Side-chain replacements in a minibinder against a SnoaL-like domain-containing protein

The binding site on this SnoaL-like domain-containing protein posed a problem of mixed chemistry. Its strands displayed aromatic and aliphatic side chains among arginines, threonines and serines, with the N-terminal loop alongside. A binder had to cover the nonpolar groups while leaving the polar ones either in water or paired with a suitable partner.

The target sequence was: MTTLTITKSAPPEWLLAFWKEIDDKTFGKGFDCFVEDATCRLGVAEWNGRETIRENLRAFIDTGFTAHHDVVEYWDGGLLKIFRGIVTMKPNDSSKPTVKPTMTHFFYMDEGEPSKVRSWIGSVGPVQF

The starting binder, of 91 residues, was: SLVRIVLGGDLSFVNSPDVRFLHEEERDDITLFFLASFEPDEDGRYPVAVFAFQGDTLYVFAYSAPEDEITDEFYEEVIEEVLELIEELEQ

Predicted complex (target, then binder):
């Protein structure tokens, strides 16, 4: 059995900028962190292409809530970056409660463009409606 | 604040973008994620990585199984083994 030890580190600025664009509903240059043909698997959803990822995230957020993503934990394994935290989801319908599920995301960087994300696998914990 | 990656097998596929989500589960203070290669190995078995988050520690374990053996029973058996291994490593 072989062990490798990696200390947690602060999340990088580009990661925080990406989530801020989602939180602010701007959906702009923060998505430049993805290569053009990047993929995303978020729960059961699968999106292929940076522009498809942008469009589907916008559509999901536009279904009627605001989000705020707090990245609490970040592990940098080089080409694999892992981060976890809390997403605060506040429905626009004031009769529905705000929920704060845990999120976990795996970003696989591109070998040819290692500053950019090739593949994203994400999970948001159970939400009560 | 020590992060550990424990290799019980071949994890080379986790440095590749060709992976899929299989399962997640929480046991006490440990959160587990199962990711697998889209492609089987030469023996028809799918490599599976198990990420176990406990406080400030991350453990990563390697498994493999044929497609038809990746079931709820597989997840339970692997989780029980992983939890036992984590307990052993903490000693």
């Amino acid at each position: 059995m072989t062990t490798l030890t990696i200390t947690k580190s602060a999340p990088p600025e580009w990661l925080l900028a990406f989530w801020k664009e989602i939180d602010d509903k701007t959906f702009g240059k923060g998505f430049d962190c993805f290569v053009e043909d990047a993929t995303c698997r978020l729960g059961v959803a699968e999106w292929n292409g940076r522009e498809t990822i942008r469009e589907n995230l916008r559509a999901f957020i536009d279904t009627g809530f605001t989000a705020h993503h707090d990245v609490v934990e970040y592990w940098d394994g080089g080409l694999l970056k892992i981060f976890r935290g809390i997403v605060t989801m506040k429905p626009n319908d004031s009769s529905k409660p705000t929920v704060k599920p845990t999120m976990t995301h795996f970003f696989y960087m591109d070998e040819g463009e290692p500053s950019k994300v090739r593949s994203w696998i994400g999970s948001v914990g159970p939400v009560q409606f | 604040s020590l992060v550990r990656i424990v290799l019980g097998g071949d994890l080379s596929f986790v440095n590749s973008p060709d992976v899929r989500f299989l399962h997640e589960e929480e046991r006490d203070d440990i959160t587990l994620f199962f990711l697998a290669s889209f492609e089987p190995d030469e023996d028809g078995r799918y490599p599976v990585a198990v990420f176990a988050f406990q406080g400030d520690t991350l453990y990563v374990f390697a498994y493999s199984a044929p497609e038809d053996e990746i079931t709820d029973e597989f997840y339970e058996e692997v989780i029980e083994e992983v939890l036992e291994l984590i307990e052993e490593l903490e000693q």

All structures and binding outcomes described here were computational predictions, and none came from an assay. Each design was made from the current lead, initially the starting binder, and ranked against it. Replacements were always in the binder.

The first design carried Leu2Asn, at a loop position that made no lasting contact with the target. The replacement was predicted to stabilize the complex, and this design became the current lead. Asn2 made no lasting contact either, so the interface offered no explanation for the gain.

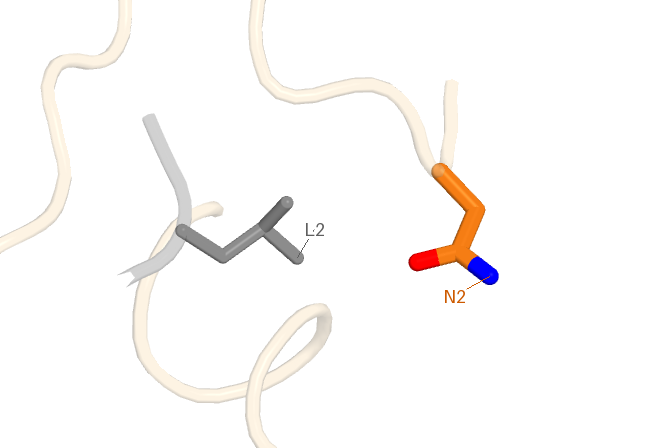
Leu2Asn is shown with the old side chain gray and the new one orange; target residues, blue in close-ups, were too distant to be drawn. The close-ups each come from a single predicted structure, whose polar contacts are dashed; the text counts only contacts that most of the models share.

The next design combined Pro17Tyr and Val60Trp. The loop proline lay against the target's Arg118, and the strand valine grazed its Ile6. Predicted binding weakened greatly, and the pair was discarded. No reliable arrangement of the complex emerged. Either large ring might have caused crowding, but their effects could not be separated.

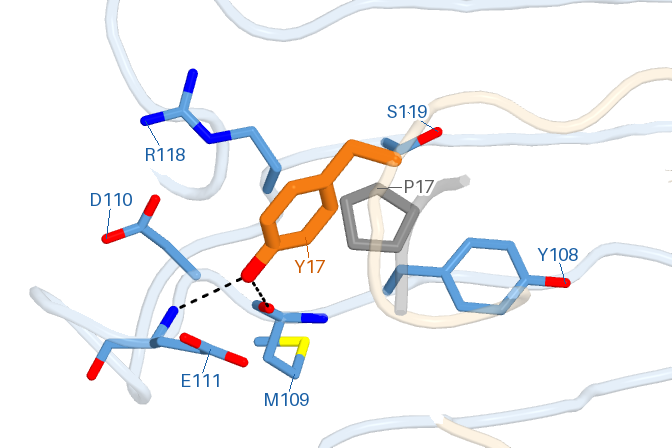
Pro17Tyr is shown near the target's Tyr108, Glu111 and Arg118.

Val14Lys and Leu58Val altered a loop residue resting on the target's Leu4 and a strand residue touching its Ile6 and Trp75. Grafting them onto the current lead loosened its modelled grip, and neither was kept. The binder shifted, with Val58 retaining both partners and Lys14 only brushing the target's Glu111. Binder residue Asp18 gained a salt bridge to the target's Arg41, which apparently did not offset the nonpolar contacts lost.

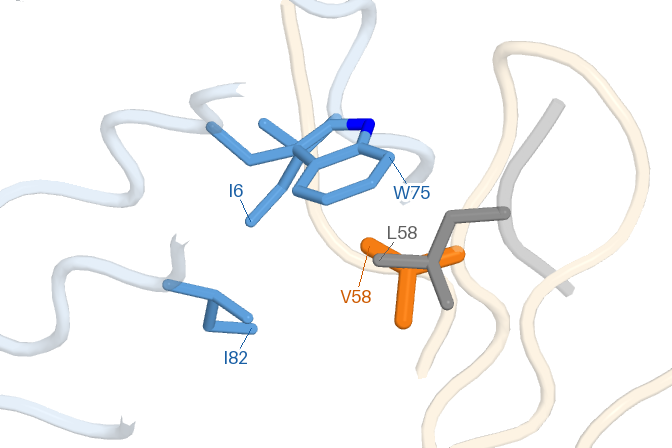
Leu58Val is shown with the target's Ile6, Trp75 and Ile82.

Pro17Leu changed only the proline beside the target's Arg118. It destabilized the predicted complex and was dropped. Leu17 still met Arg118 and also reached the target's Glu111, so contacts did not explain the loss. Because proline restricts the backbone, it may have helped to hold the loop in shape.

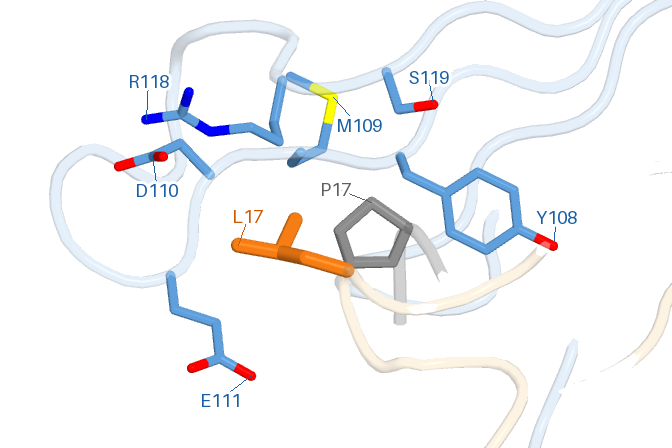
Pro17Leu is shown near the target's Tyr108, Glu111 and Arg118.

Leu11Phe and Val19Trp enlarged a loop residue that skimmed the target's Leu4 and a strand residue seated on its Tyr108. Together they weakened computed binding, and the current lead stood. Phe11 still only skimmed Leu4, and Trp19 remained on Tyr108. Neither ring found a new partner, suggesting that the added bulk was of little use.

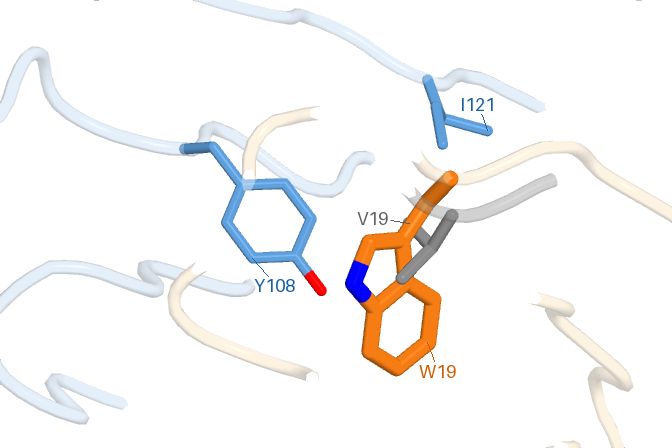
Val19Trp is shown with the target's Tyr108 and Ile121.

Phe33Gln replaced a strand residue that covered the target's Thr104, Phe106 and Ser123. The predicted grip loosened sharply, and the design was rejected. The binder could no longer be placed with confidence. A polar amide was probably a poor partner for the ring of Phe106, since burying an amide sacrifices hydrogen bonds to water.

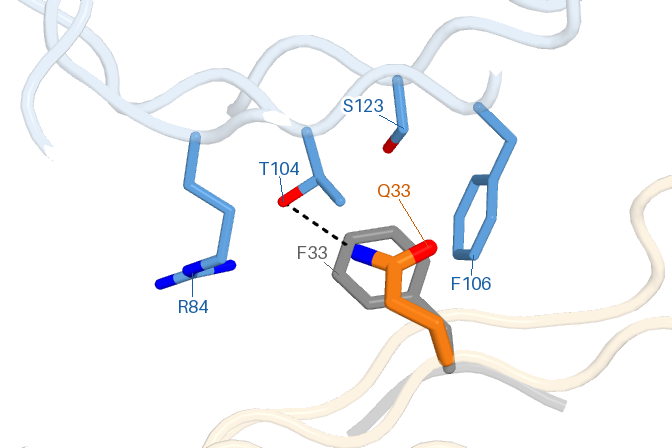
Phe33Gln is shown with the target's Arg84, Thr104, Phe106 and Ser123.

Val19Tyr returned to the valine on the target's Tyr108. The outcome was a less stable modelled complex, so valine stayed. Tyr19 kept the same partner, and the contacts gave no clear cause. Taken with the earlier tryptophan design, the result suggested that a compact side chain fitted here better than a large ring.

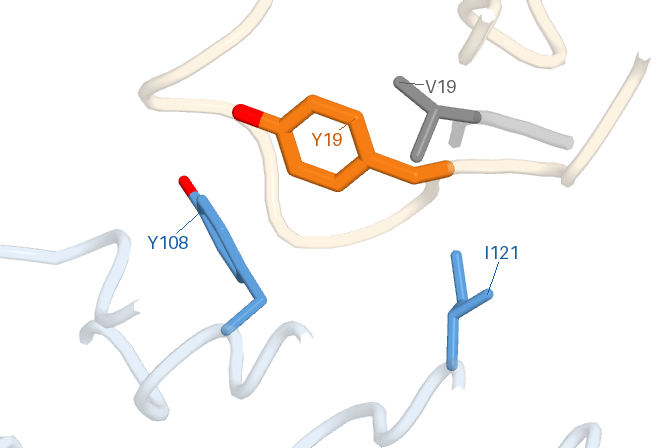
Val19Tyr is shown with the target's Tyr108 and Ile121.

Phe51Met and Leu58Tyr changed two strand residues, the first lying against the target's Leu80, Ile82 and Phe106, the second against its Ile6 and Trp75. Binding was predicted to be much weaker, and both were set aside. No dependable binding geometry was found. Losing a rigid ring at 51, adding a bulky phenol at 58, or both may have disrupted the hydrophobic fit.

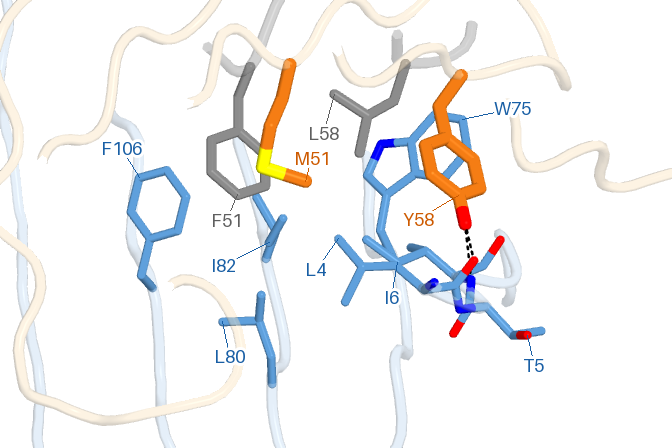
Phe51Met and Leu58Tyr are shown with target residues including Ile6, Trp75, Leu80, Ile82 and Phe106.

Val60Glu put a charge where valine lightly touched the target's Ile6. It loosened the computed grip and was not retained. Glu60 made no persistent contact, and the binder shifted, gaining a backbone hydrogen bond from its Arg4 to the target's Leu4 while its Val14 lost contact with that leucine. A carboxylate probably suited this nonpolar neighborhood poorly.

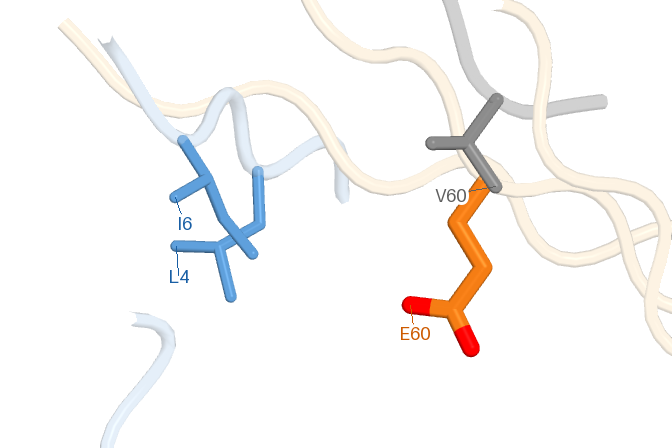
Val60Glu is shown with the target's Leu4 and Ile6.

Another design paired Asn15Phe with Leu35Trp. The loop asparagine made glancing contacts with the target's Thr2, Leu4, Gly77, Leu79 and Leu80, while the strand leucine rested on its Phe106. The pair strongly destabilized the predicted complex and was abandoned. The binder's position became uncertain. Crowding was plausible, although it could not be assigned to either ring.

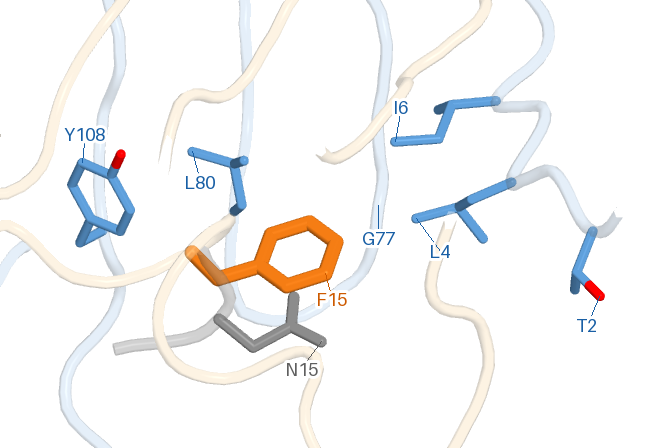
Asn15Phe is shown with target residues including Thr2, Leu4, Gly77 and Leu80.

Asp10Asn and Arg20Phe removed two charges, in a loop and a strand respectively, neither in regular contact with the target. They strengthened predicted binding and joined Leu2Asn in the current lead. Asn10 remained out of contact, and Phe20 merely grazed the target's Arg41. Elsewhere, the binder's Val14 and Pro17 gained backbone hydrogen bonds to the target's Tyr108 and Arg41 respectively, although its Phe33 lost some contacts. The benefit may therefore have been indirect, through a resettled loop, and neither replacement could be credited alone.

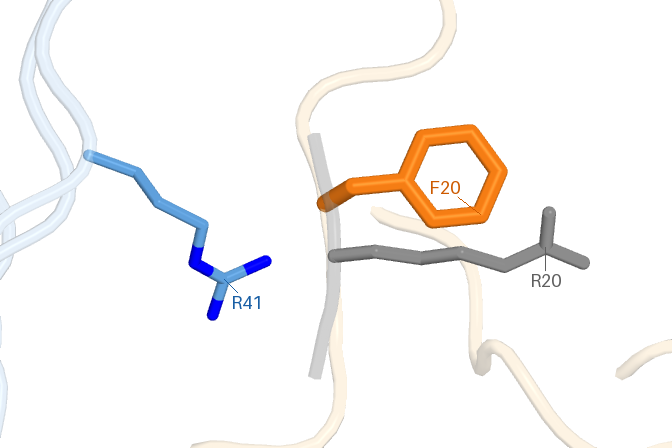
Arg20Phe is shown with the target's Arg41.

Ser16Val and Leu58Trp altered a loop serine at the fringe of the target's Tyr108 and the leucine on its Ile6 and Trp75. Grafting them onto the current lead greatly loosened its predicted grip, and they went no further. Val16 made only slight contact. Trp58 kept Trp75 but left Ile6 for the target's Ile82, Arg84, Thr104 and Phe106, as the binder shifted and lost both recently gained hydrogen bonds. Leucine probably fitted position 58 better than smaller or larger residues, though every alternative had come with a second replacement.

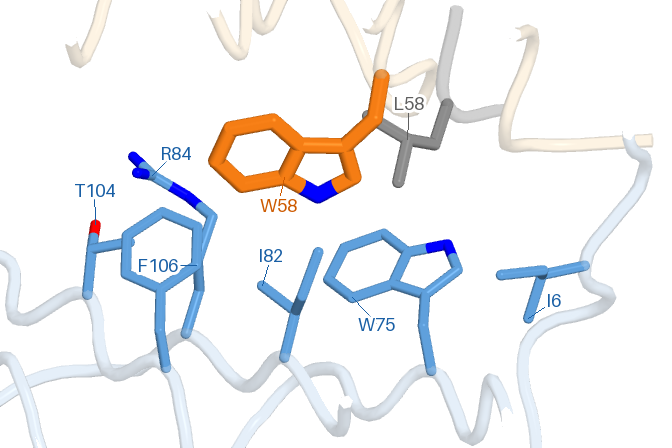
Leu58Trp is shown with the target's Ile6, Trp75, Ile82, Arg84, Thr104 and Phe106.

Asn15Asp was combined with Phe33Val. In the current lead, the asparagine brushed the target's Leu4 and Tyr108, and the phenylalanine lay against its Thr104. The pair greatly stabilized the modelled complex, and both replacements were carried forward. Asp15 formed a hydrogen bond to the target's Thr3, Val33 touched both Thr104 and Phe106, and the binder's Ile5 settled against the target's Ile6 and Trp75, although backbone hydrogen bonds to the target's Arg41 were lost. Neither replacement's share was isolated, but the contrast with glutamine suggested that position 33 needed nonpolar character more than a ring.

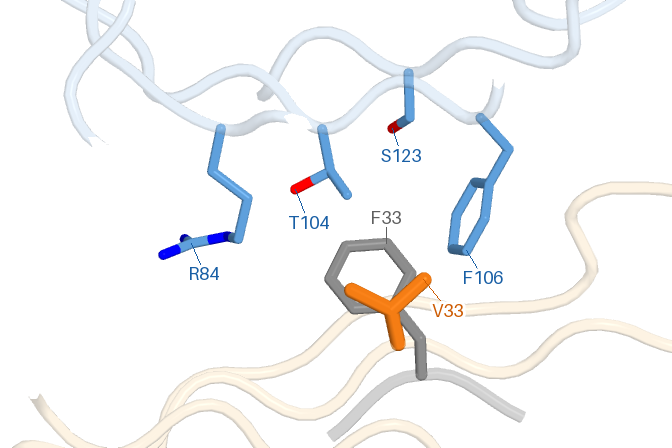
Phe33Val is shown with the target's Arg84, Thr104, Phe106 and Ser123.

Asn10Val and Phe53Gln changed a loop residue with no regular partner and a strand residue spanning the target's Trp75, Ile82 and Arg84. Computed binding became far weaker, and the current lead was retained. The complex had no trustworthy structure. Loss of the aromatic surface at 53 seemed the likelier cause, though a contribution from Val10 could not be excluded.

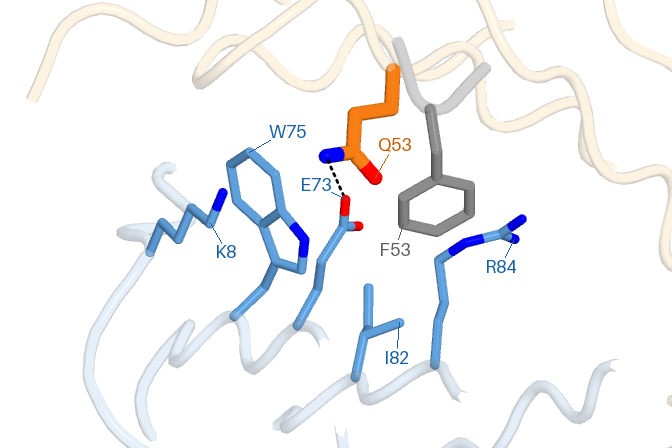
Phe53Gln is shown with the target's Lys8, Glu73, Trp75, Ile82 and Arg84.

Val14Ala and Phe53Tyr shortened the residue that made a backbone hydrogen bond to the target's Tyr108 and added a hydroxyl to the ring on its Trp75, Ile82 and Arg84. The expected grip loosened severely, and neither was adopted. The binder's placement was again unresolved. The hydroxyl may have lacked room or a partner, or alanine may have supported the loop less well.

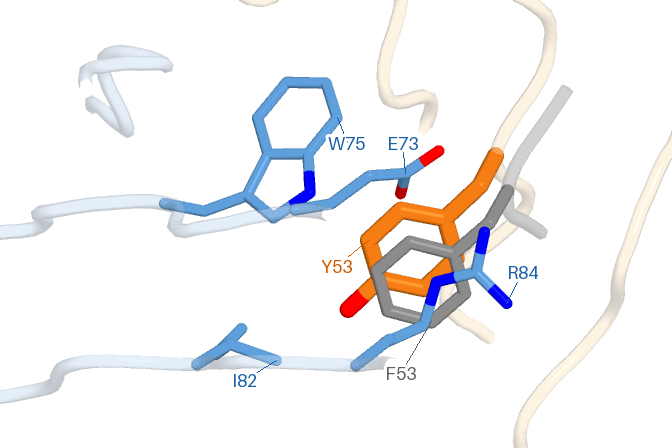
Phe53Tyr is shown with the target's Glu73, Trp75, Ile82 and Arg84.

Leu11Thr replaced a loop residue that now lay against the target's Thr2 and made a backbone hydrogen bond to it. The predicted complex was much less stable, so leucine was kept. Thr11 formed a hydrogen bond to the backbone of Thr2 but no longer nestled against that residue, and the binder's Ile5 lost the target's Trp75. Leucine's nonpolar bulk probably helped to seat this region.

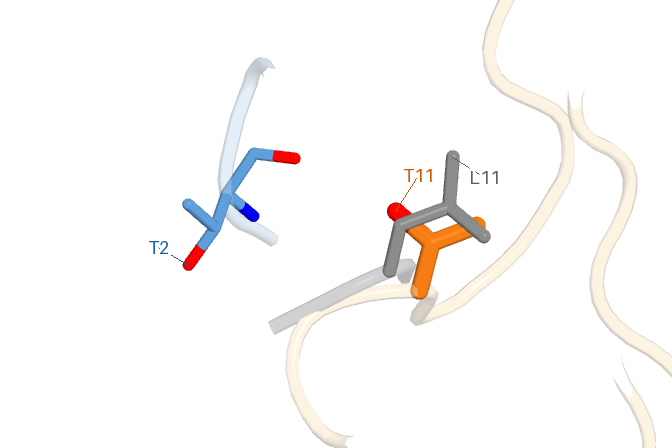
Leu11Thr is shown with the target's Thr2.

The best design overall carried Leu2Asn, Asp10Asn, Asn15Asp, Arg20Phe and Phe33Val. It ranked far above the starting binder and had a confidently predicted interface.

Its sequence was: SNVRIVLGGNLSFVDSPDVFFLHEEERDDITLVFLASFEPDEDGRYPVAVFAFQGDTLYVFAYSAPEDEITDEFYEEVIEEVLELIEELEQ

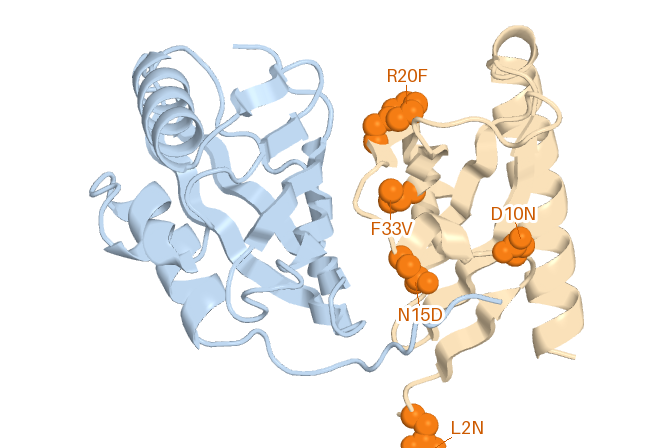
The final complex is shown with the target pale blue, the binder pale orange and the replaced side chains as orange spheres.

The predictions favored a binder whose strands presented a closely fitted nonpolar face. Phe51 covered the target's Ile82 and Phe106, and Phe53 covered its Trp75, Ile82 and Arg84. Aliphatic residues completed the face, with Val33 and Leu35 on the target's Phe106, Ile5 and Leu58 on its Ile6 and Trp75, and Pro17 and Val19 on its Tyr108. Leucine was also preferred at position 11, against the target's Thr2. Polar links accompanied this surface: the binder's Asp15, Glu24 and Thr31 formed hydrogen bonds to the target's Thr3, Ser123 and Arg84 respectively, and its Asp56 formed a salt bridge with the target's Lys8.

The predictions disfavored polar replacements at binder positions 11, 33 and 60, a large ring at 19, and loss of the proline at 17. On the less certain evidence of paired replacements, they also argued against changing Leu35, Phe51, Phe53 or Leu58. Across the nonpolar face, they favored matching each side chain to its space over adding bulk.